Target, a molybdopterin-binding protein from Bacteroidota: MKLKFILHVSLLTVFSVLNAQQNIKPTESIKVFGAVKNSITFNIDDLDKLPKTRVKDLVIYNPVGEIKDILSGMRGVLLKNALSAIQYDYEKPRELNEFYFVLKASDGYKAVFSWNEIYNTEAGNQYFIITEIQGKTLDQIPNRIIFLSAADLKTGRRYIKGLSEIEVKKAD

Starting design, an 83-residue minibinder: EEEESSSASSAGRAELVRFLKRLVKKYQSKIRAARKSGGDISALIAVIKELLKALEAAGKISDYEELFRLVARALQRVKDILQ

Here is the predicted structure of the unmutated complex.
Amino acid sequence: MKLKFILHVSLLTVFSVLNAQQNIKPTESIKVFGAVKNSITFNIDDLDKLPKTRVKDLVIYNPVGEIKDILSGMRGVLLKNALSAIQYDYEKPRELNEFYFVLKASDGYKAVFSWNEIYNTEAGNQYFIITEIQGKTLDQIPNRIIFLSAADLKTGRRYIKGLSEIEVKKAD
Amino acid sequence: EEEESSSASSAGRAELVRFLKRLVKKYQSKIRAARKSGGDISALIAVIKELLKALEAAGKISDYEELFRLVARALQRVKDILQ
């Protein structure tokens, strides 16, 4: 009786401390905005619901061809699938030819992909948001969502750590 | 064919070994800089130990894909230390 009451009070105290710490978002998210009818935000849990594909082992080369990183044990979500919910701000479907995406890291690094590059080339089957690397899932990789293209020659140019925003734009 | 394949595998292996050596030199420089500024070097020392351990193991591995995975795992341990 009294032990159960003491345990209940202790549990409430622990719960209050954990709730204060949990006001900090435990997962990283990506905001999609710009030339879209409505902005959308998806987080790690949303990514976990999408189909996953094995990503080949990859050497990350800098622009001069030196190894920057070596990545293995990867699974990812295709970028084309992560973006499938976008409702583009156009009147006619042919205007999709004019759309492109600016992928933005939290540190300001940026990379560009066109709608056709993603949806109308074989290379688009090699654009991944990484959900697992070296046996670690996204909830075990602190503070970062990784994007990479396994189709690039200089893989480091569009290797994005800490992806936080995707701005959708239409060519002027 | 086998000679060409062996030569390509040997070139790729050498590239990975050079990368590990370059990382060791990078972190040795970081340790020297941190000592001059009075910074904590304990994580940097742990990184150097992991990289040297990987270099020693690499000398015993001739298969490129096995070496690739060893280097990738070592880099993940380095990232974990620096987190």

The site centers on target residues 66–70, where a loop runs into a strand and hydrophobic Ile67 and Ile70 lie among charged side chains. Target Gln134 and Lys136 sit in a nearby loop. The binder meets this surface with helices 1 and 3.

All structures here are modeled, and every verdict on binding is a prediction drawn from them, not a measurement. Replacements are always in the binder, and each variant is built on the baseline, the best design so far.

Problem 1. On helix 3, Phe68 packs against target Asp57, Leu58, Val59 and Ile70, and Gln76 against target Gln134 and Lys136. Gly12 and Val17, on helix 1, make no steady contact. What follows from Gly12→His, Val17→Ile, Phe68→Leu and Gln76→Ala?

Solution. A predicted gain makes this the baseline. Leu68 keeps only target Ile70, and Ala76 only target Gln134. The binder shifts, giving up some packing while its Lys79 gains a hydrogen bond to the target's Ile70 backbone. Smaller side chains may let helix 3 settle differently, though no single replacement can be credited.

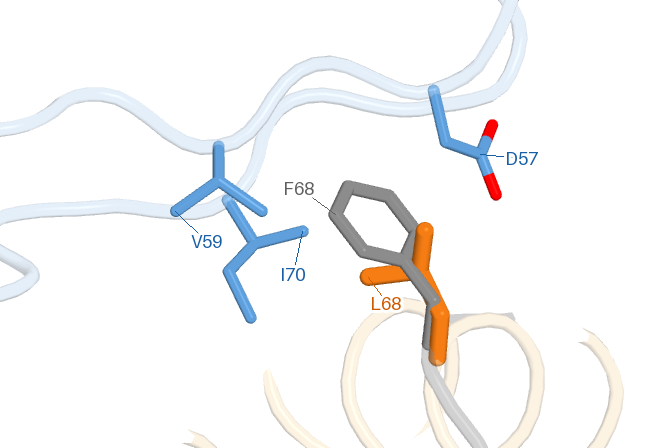
Phe68→Leu beside target Asp57, Val59 and Ile70, with the old side chain overlaid in gray, the new one orange and target residues blue. Dashes in these pictures mark polar contacts in a single prediction; the discussion ignores those that don't recur across predictions.

Problem 2. Ala76 rests against target Gln134, while Ser37 on helix 1 has no steady partner. How do Ser37→Lys and Ala76→Leu fare?

Solution. Computed binding goes down. Leu76 still meets target Gln134, but the binder loses Lys79's backbone hydrogen bond and Asp80's salt bridge to target Lys136. Leucine's bulk may disturb these neighbors.

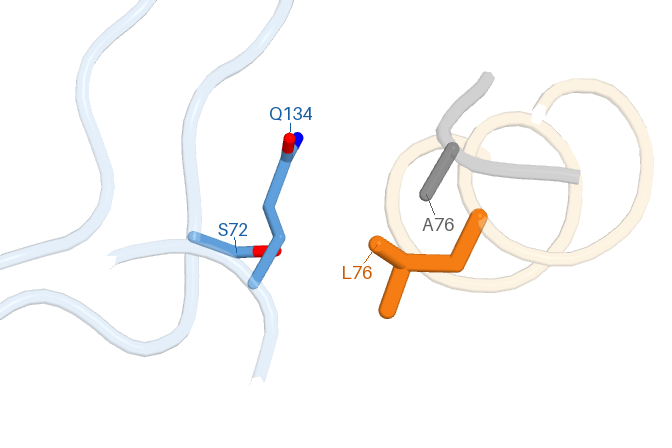
Ala76→Leu near target Ser72 and Gln134.

Problem 3. Arg22 on helix 1 hydrogen-bonds to the target's Ile67 backbone, and Ala76 contacts target Gln134. What do Arg22→Lys and Ala76→Gln do?

Solution. Predicted binding is about level, so the baseline stays. Lys22 makes no steady contact, and Gln76 keeps target Gln134. New packing by binder Glu15 and Leu68 may offset the hydrogen bonds lost from positions 22 and 79.

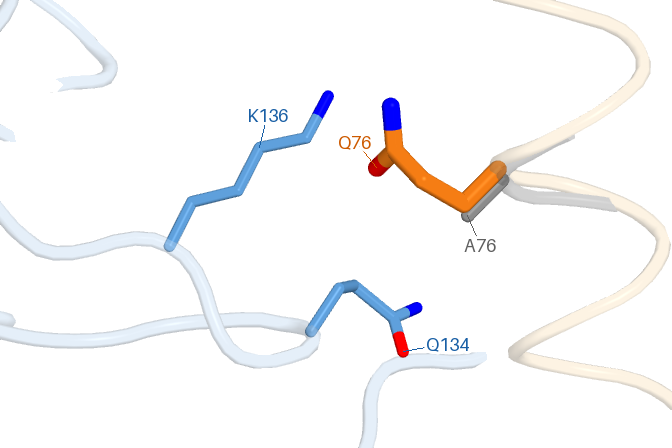
Ala76→Gln, overlaid beside target Gln134 and Lys136.

Problem 4. Phe19 on helix 1 lies against target Ile67 and Ile70, while Arg69 on helix 3 has no steady contact. What comes of Phe19→Leu with Arg69→Asp?

Solution. The predicted loss is large, with no reliable placement of the binder. Leucine may cover the two isoleucines less well than a ring, but the charge reversal could also matter.

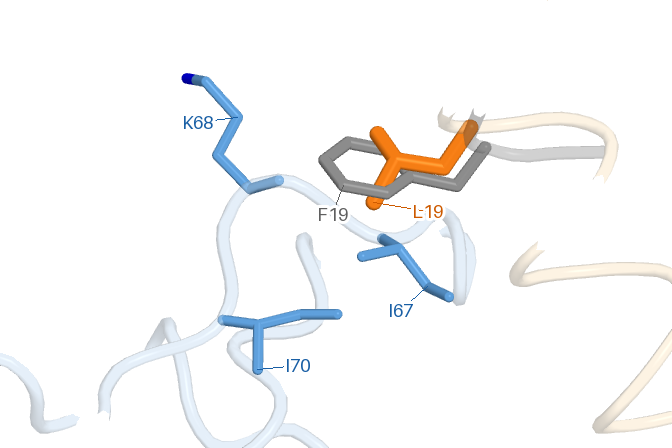
Phe19→Leu with target Ile67, Lys68 and Ile70.

Problem 5. On helix 3, Val71 contacts target Ile70. Lys79 forms a salt bridge with target Asp69, bonds to the Ile70 backbone and touches target Gln134. How do Val71→Tyr and Lys79→Thr compare?

Solution. Computed binding goes down sharply, and the binder's position becomes uncertain. Threonine cannot supply the salt bridge, and tyrosine may crowd the strand.

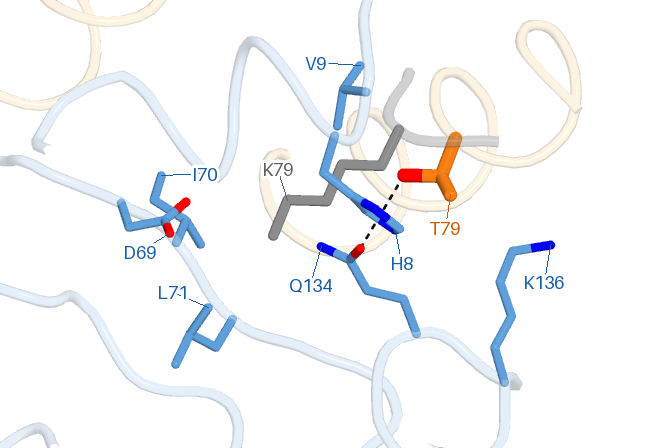
Lys79→Thr among target residues including Asp69, Ile70 and Gln134.

Problem 6. Arg22 bonds to the target's Ile67 backbone, and Tyr64 on helix 3 grazes target Val59. What happens with Arg22→Met and Tyr64→Ile?

Solution. This is a predicted loss. Neither new residue holds a contact, and the shifted binder loses Lys79's backbone bond. Added packing by binder Glu15 and Ala72 apparently fails to compensate.

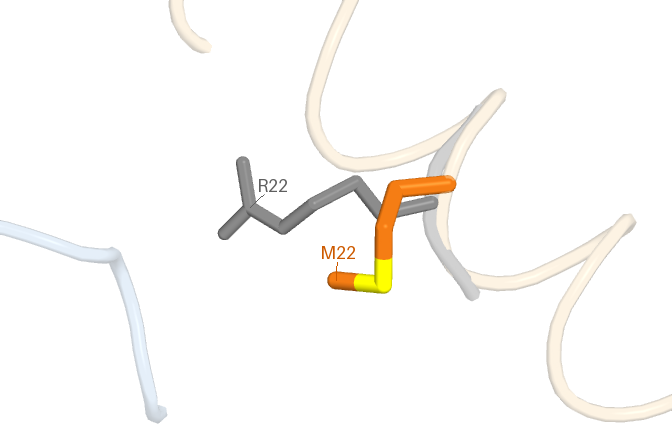
Arg22→Met, with the old binder laid onto the new pose.

Problem 7. Phe19 spans target Ile67 and Ile70, and the binder's loop residue Asp40 brushes target Leu11. What about Phe19→Ile with Asp40→Leu?

Solution. A large predicted loss follows, without a dependable model of the complex. Hydrophobicity alone may be insufficient at position 19, although the loop replacement clouds that reading.

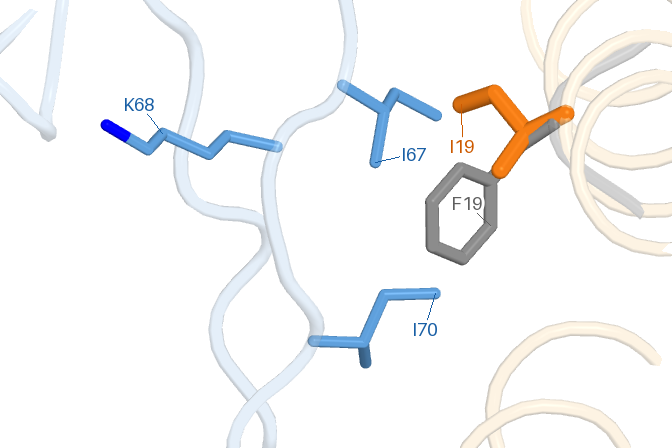
Phe19→Ile, laid onto the earlier pose by target Ile67, Lys68 and Ile70.

Problem 8. Ala72 on helix 3 lightly touches target Asp57, Ile70 and Ser72. Binder Asp40 brushes target Leu11, while Arg69 and Arg73 lack steady partners. What results from Asp40→Ser, Arg69→Glu, Ala72→Arg and Arg73→Lys?

Solution. Computed binding goes down, even though Arg72 gains a salt bridge to target Asp57 and a hydrogen bond to target Ser72. Binder Glu69 sits near that same aspartate, so repulsion, together with lost packing at binder positions 68 and 76, may outweigh the new bonds.

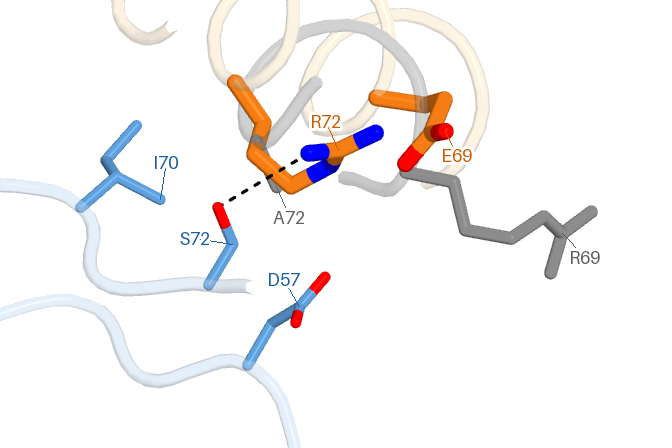
Ala72→Arg and Arg69→Glu near target Asp57, Ile70 and Ser72.

Problem 9. Glu15 on helix 1 hydrogen-bonds to target Tyr61, and Leu75 on helix 3 presses against target Asp69 and Ile70. How do Glu15→Leu and Leu75→Val fare?

Solution. Computed binding goes up, and both replacements enter the baseline. In a shifted pose, Leu15 packs against target Ile67, while Val75 only skims its former partners. Covering the hydrophobic isoleucine is plausibly worth more than the hydrogen bond, though the replacements are not tested separately.

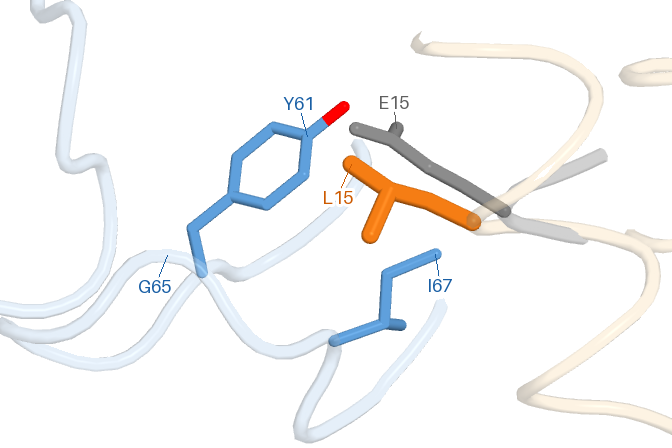
Glu15→Leu beside target Tyr61, Gly65 and Ile67.

Problem 10. Leu15 now meets target Ile67, and Lys79 still engages target Asp69, Ile70 and Gln134. What do Leu15→Val and Lys79→Leu bring?

Solution. They bring a large predicted loss and no trustworthy pose. Valine has less reach and leucine cannot pair with an aspartate, so both helices may lose their hold.

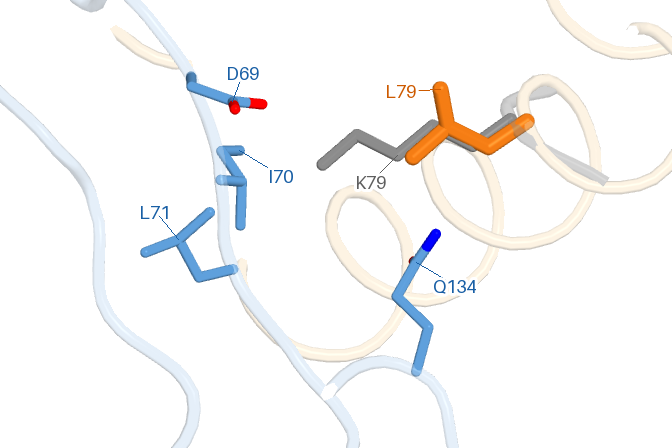
Lys79→Leu, laid onto the earlier pose by target Asp69, Ile70 and Gln134.

Problem 11. Arg22 bonds to target Ile67, Leu68 packs against target Ile70, Ala72 grazes it, and Lys79 pairs with target Asp69. What follows from Arg22→Phe, Leu68→Ala, Ala72→Gln and Lys79→Ile?

Solution. Computed binding goes down steeply, leaving no contacts that can be read reliably. Removing two positive, hydrogen-bonding side chains is one possible cause.

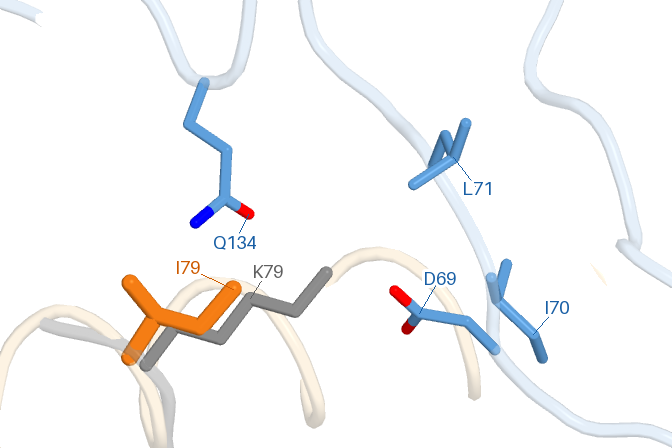
Lys79→Ile on the earlier pose, with target Asp69, Ile70 and Gln134.

Problem 12. Arg22, Ala72 and Lys79 have those same contacts, and the binder's terminal Gln83 brushes target Lys136. What comes of Arg22→Ser, Ala72→Phe, Lys79→Asp and Gln83→Trp?

Solution. The variant shows a large predicted loss. Phe72 spreads across the target from Asp57 to Ser72, and Trp83 reaches target Ile133, Lys136 and Pro142. However, the backbone bonds from positions 22 and 79 vanish, as does the salt bridge to target Asp69. Extra packing seems a poor substitute for them.

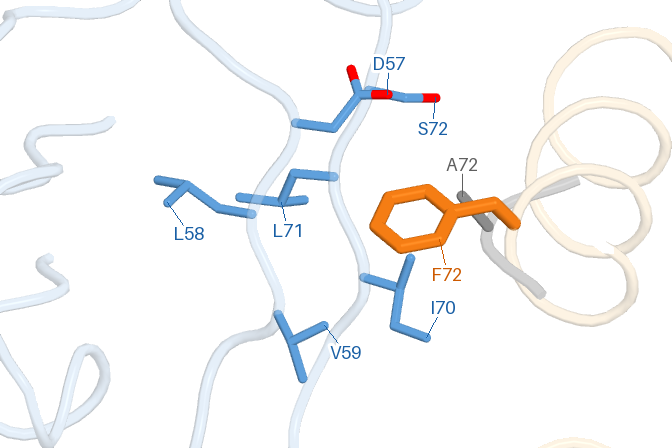
Ala72→Phe among target Asp57, Val59, Ile70, Leu71 and Ser72.

Problem 13. Phe19 covers target Ile67, Lys68 and Ile70, Arg22 bonds to the Ile67 backbone, and binder His12 and Tyr64 graze target Tyr61. How do His12→Phe, Phe19→His, Arg22→Glu and Tyr64→Phe compare?

Solution. Computed binding goes far down, and the binder cannot be placed with confidence. Histidine may be too polar for the isoleucines, and Glu22 could repel target Glu66.

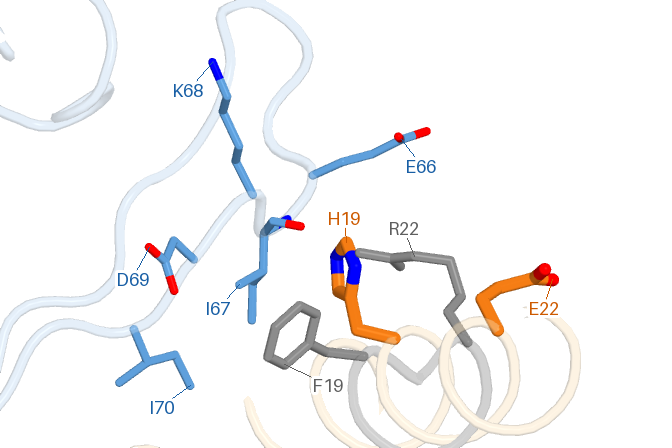
Phe19→His and Arg22→Glu on the earlier pose, along target Glu66 through Ile70.

Problem 14. Leu16 on helix 1 shares target Ile67 with Phe19, Tyr64 skims target Val59 and Tyr61, and Lys79 pairs with target Asp69. What happens with Leu16→Ile, Phe19→Trp, Tyr64→Phe and Lys79→Glu?

Solution. The result is a large predicted loss with an unresolved pose. Tryptophan may be too bulky, and Glu79 would face a like charge.

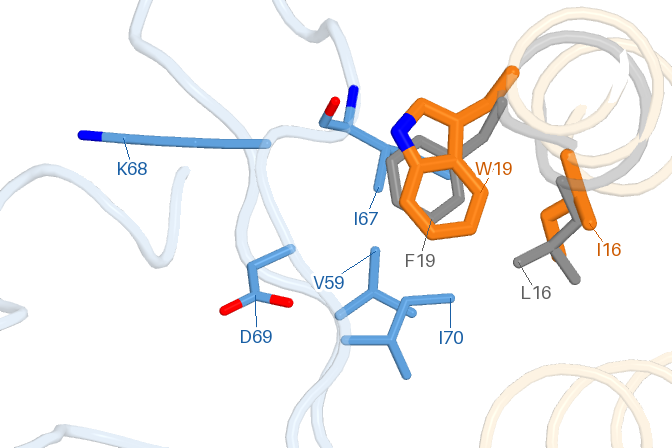
Phe19→Trp and Leu16→Ile on the earlier pose, near target Val59, Ile67 and Ile70.

Problem 15. Val75 lightly touches target Asp69 and Ile70, both of which bond to Lys79. What do Val75→Trp and Lys79→Thr do?

Solution. Computed binding goes down. Trp75 hydrogen-bonds to target Asp69 and lies against Ile70, while Thr79 bonds to target Gln134. These contacts may partly replace lysine's, since the loss is milder than in the earlier Thr79 variant.

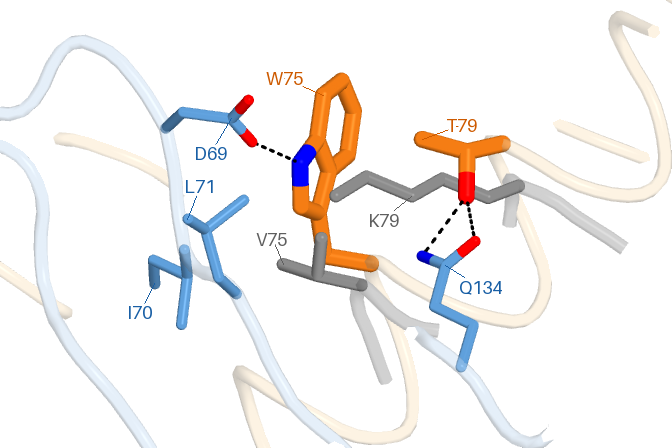
Lys79→Thr and Val75→Trp with target Asp69, Ile70 and Gln134.

Problem 16. Leu15 sits against target Ile67, and Leu68 against target Ile70. What results from Leu15→Phe and Leu68→Phe?

Solution. A large predicted loss comes with no credible pose. The starting design accommodates Phe68, so crowding may arise from Phe15 or from both rings together.

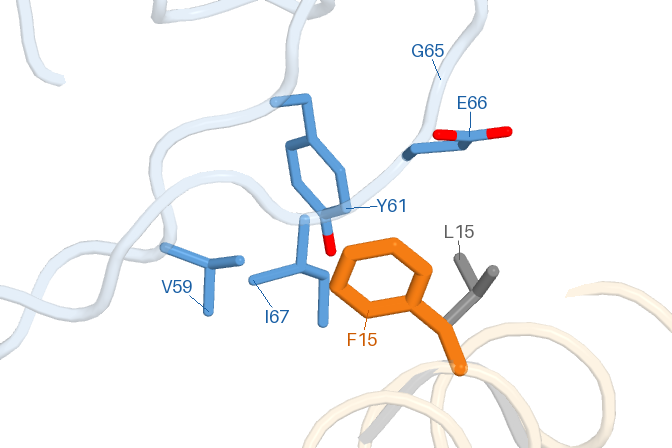
Leu15→Phe on the earlier pose, near target Val59, Tyr61 and Ile67.

Problem 17. Val71 packs against target Ile70, while Ser42 on helix 2 has no steady contact. How do Ser42→Lys and Val71→Ala fare?

Solution. A predicted gain carries both into the baseline. Ala71 only grazes target Ile70, and Lys42 finds no steady partner. Elsewhere, binder Arg18 and Arg22 gain salt bridges to target Glu66, and Phe19 reaches target Asp69. The smaller alanine may let helix 1 fit more closely, though Lys42's charge could contribute.

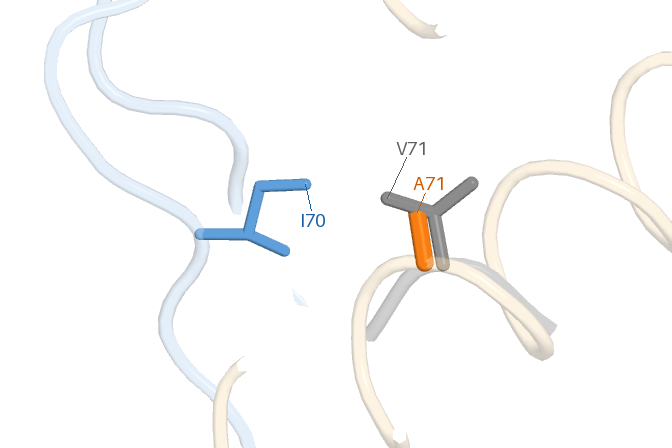
Val71→Ala beside target Ile70.

This last variant is the best overall, a large predicted gain over the start, with a confidently modeled interface: EEEESSSASSAHRALLIRFLKRLVKKYQSKIRAARKSGGDIKALIAVIKELLKALEAAGKISDYEELLRLAARAVARVKDILQ

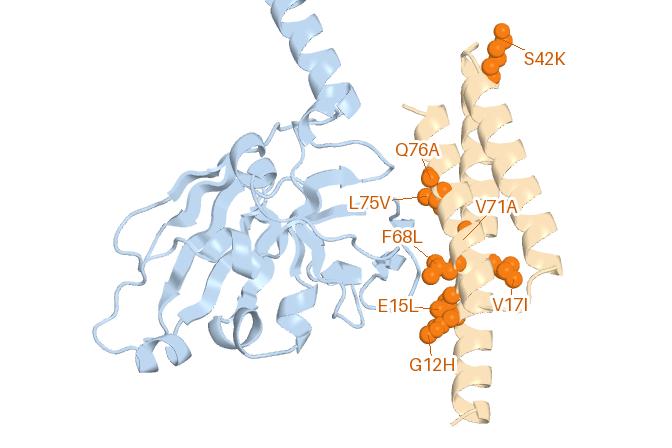
The final complex, with the target pale blue, the binder pale orange and side chains that differ from the start as orange spheres.

The predictions favor a hydrophobic cover for target Ile67 and Ile70: binder Leu15 and Leu16 on the first, Val75 on the second, and Phe19 across both. Around it they favor matched charges, with binder Arg18 and Arg22 at target Glu66, Lys79 at target Asp69, and Asp80 at target Lys136. Smaller side chains at binder positions 68, 71, 75 and 76 accompany the predicted gains.

Every variant that replaces Phe19 or Lys79 loses computed binding, although neither is ever replaced alone. The predictions also argue against placing acidic residues near the target's own, and against adding bulk at the expense of existing salt bridges and backbone hydrogen bonds.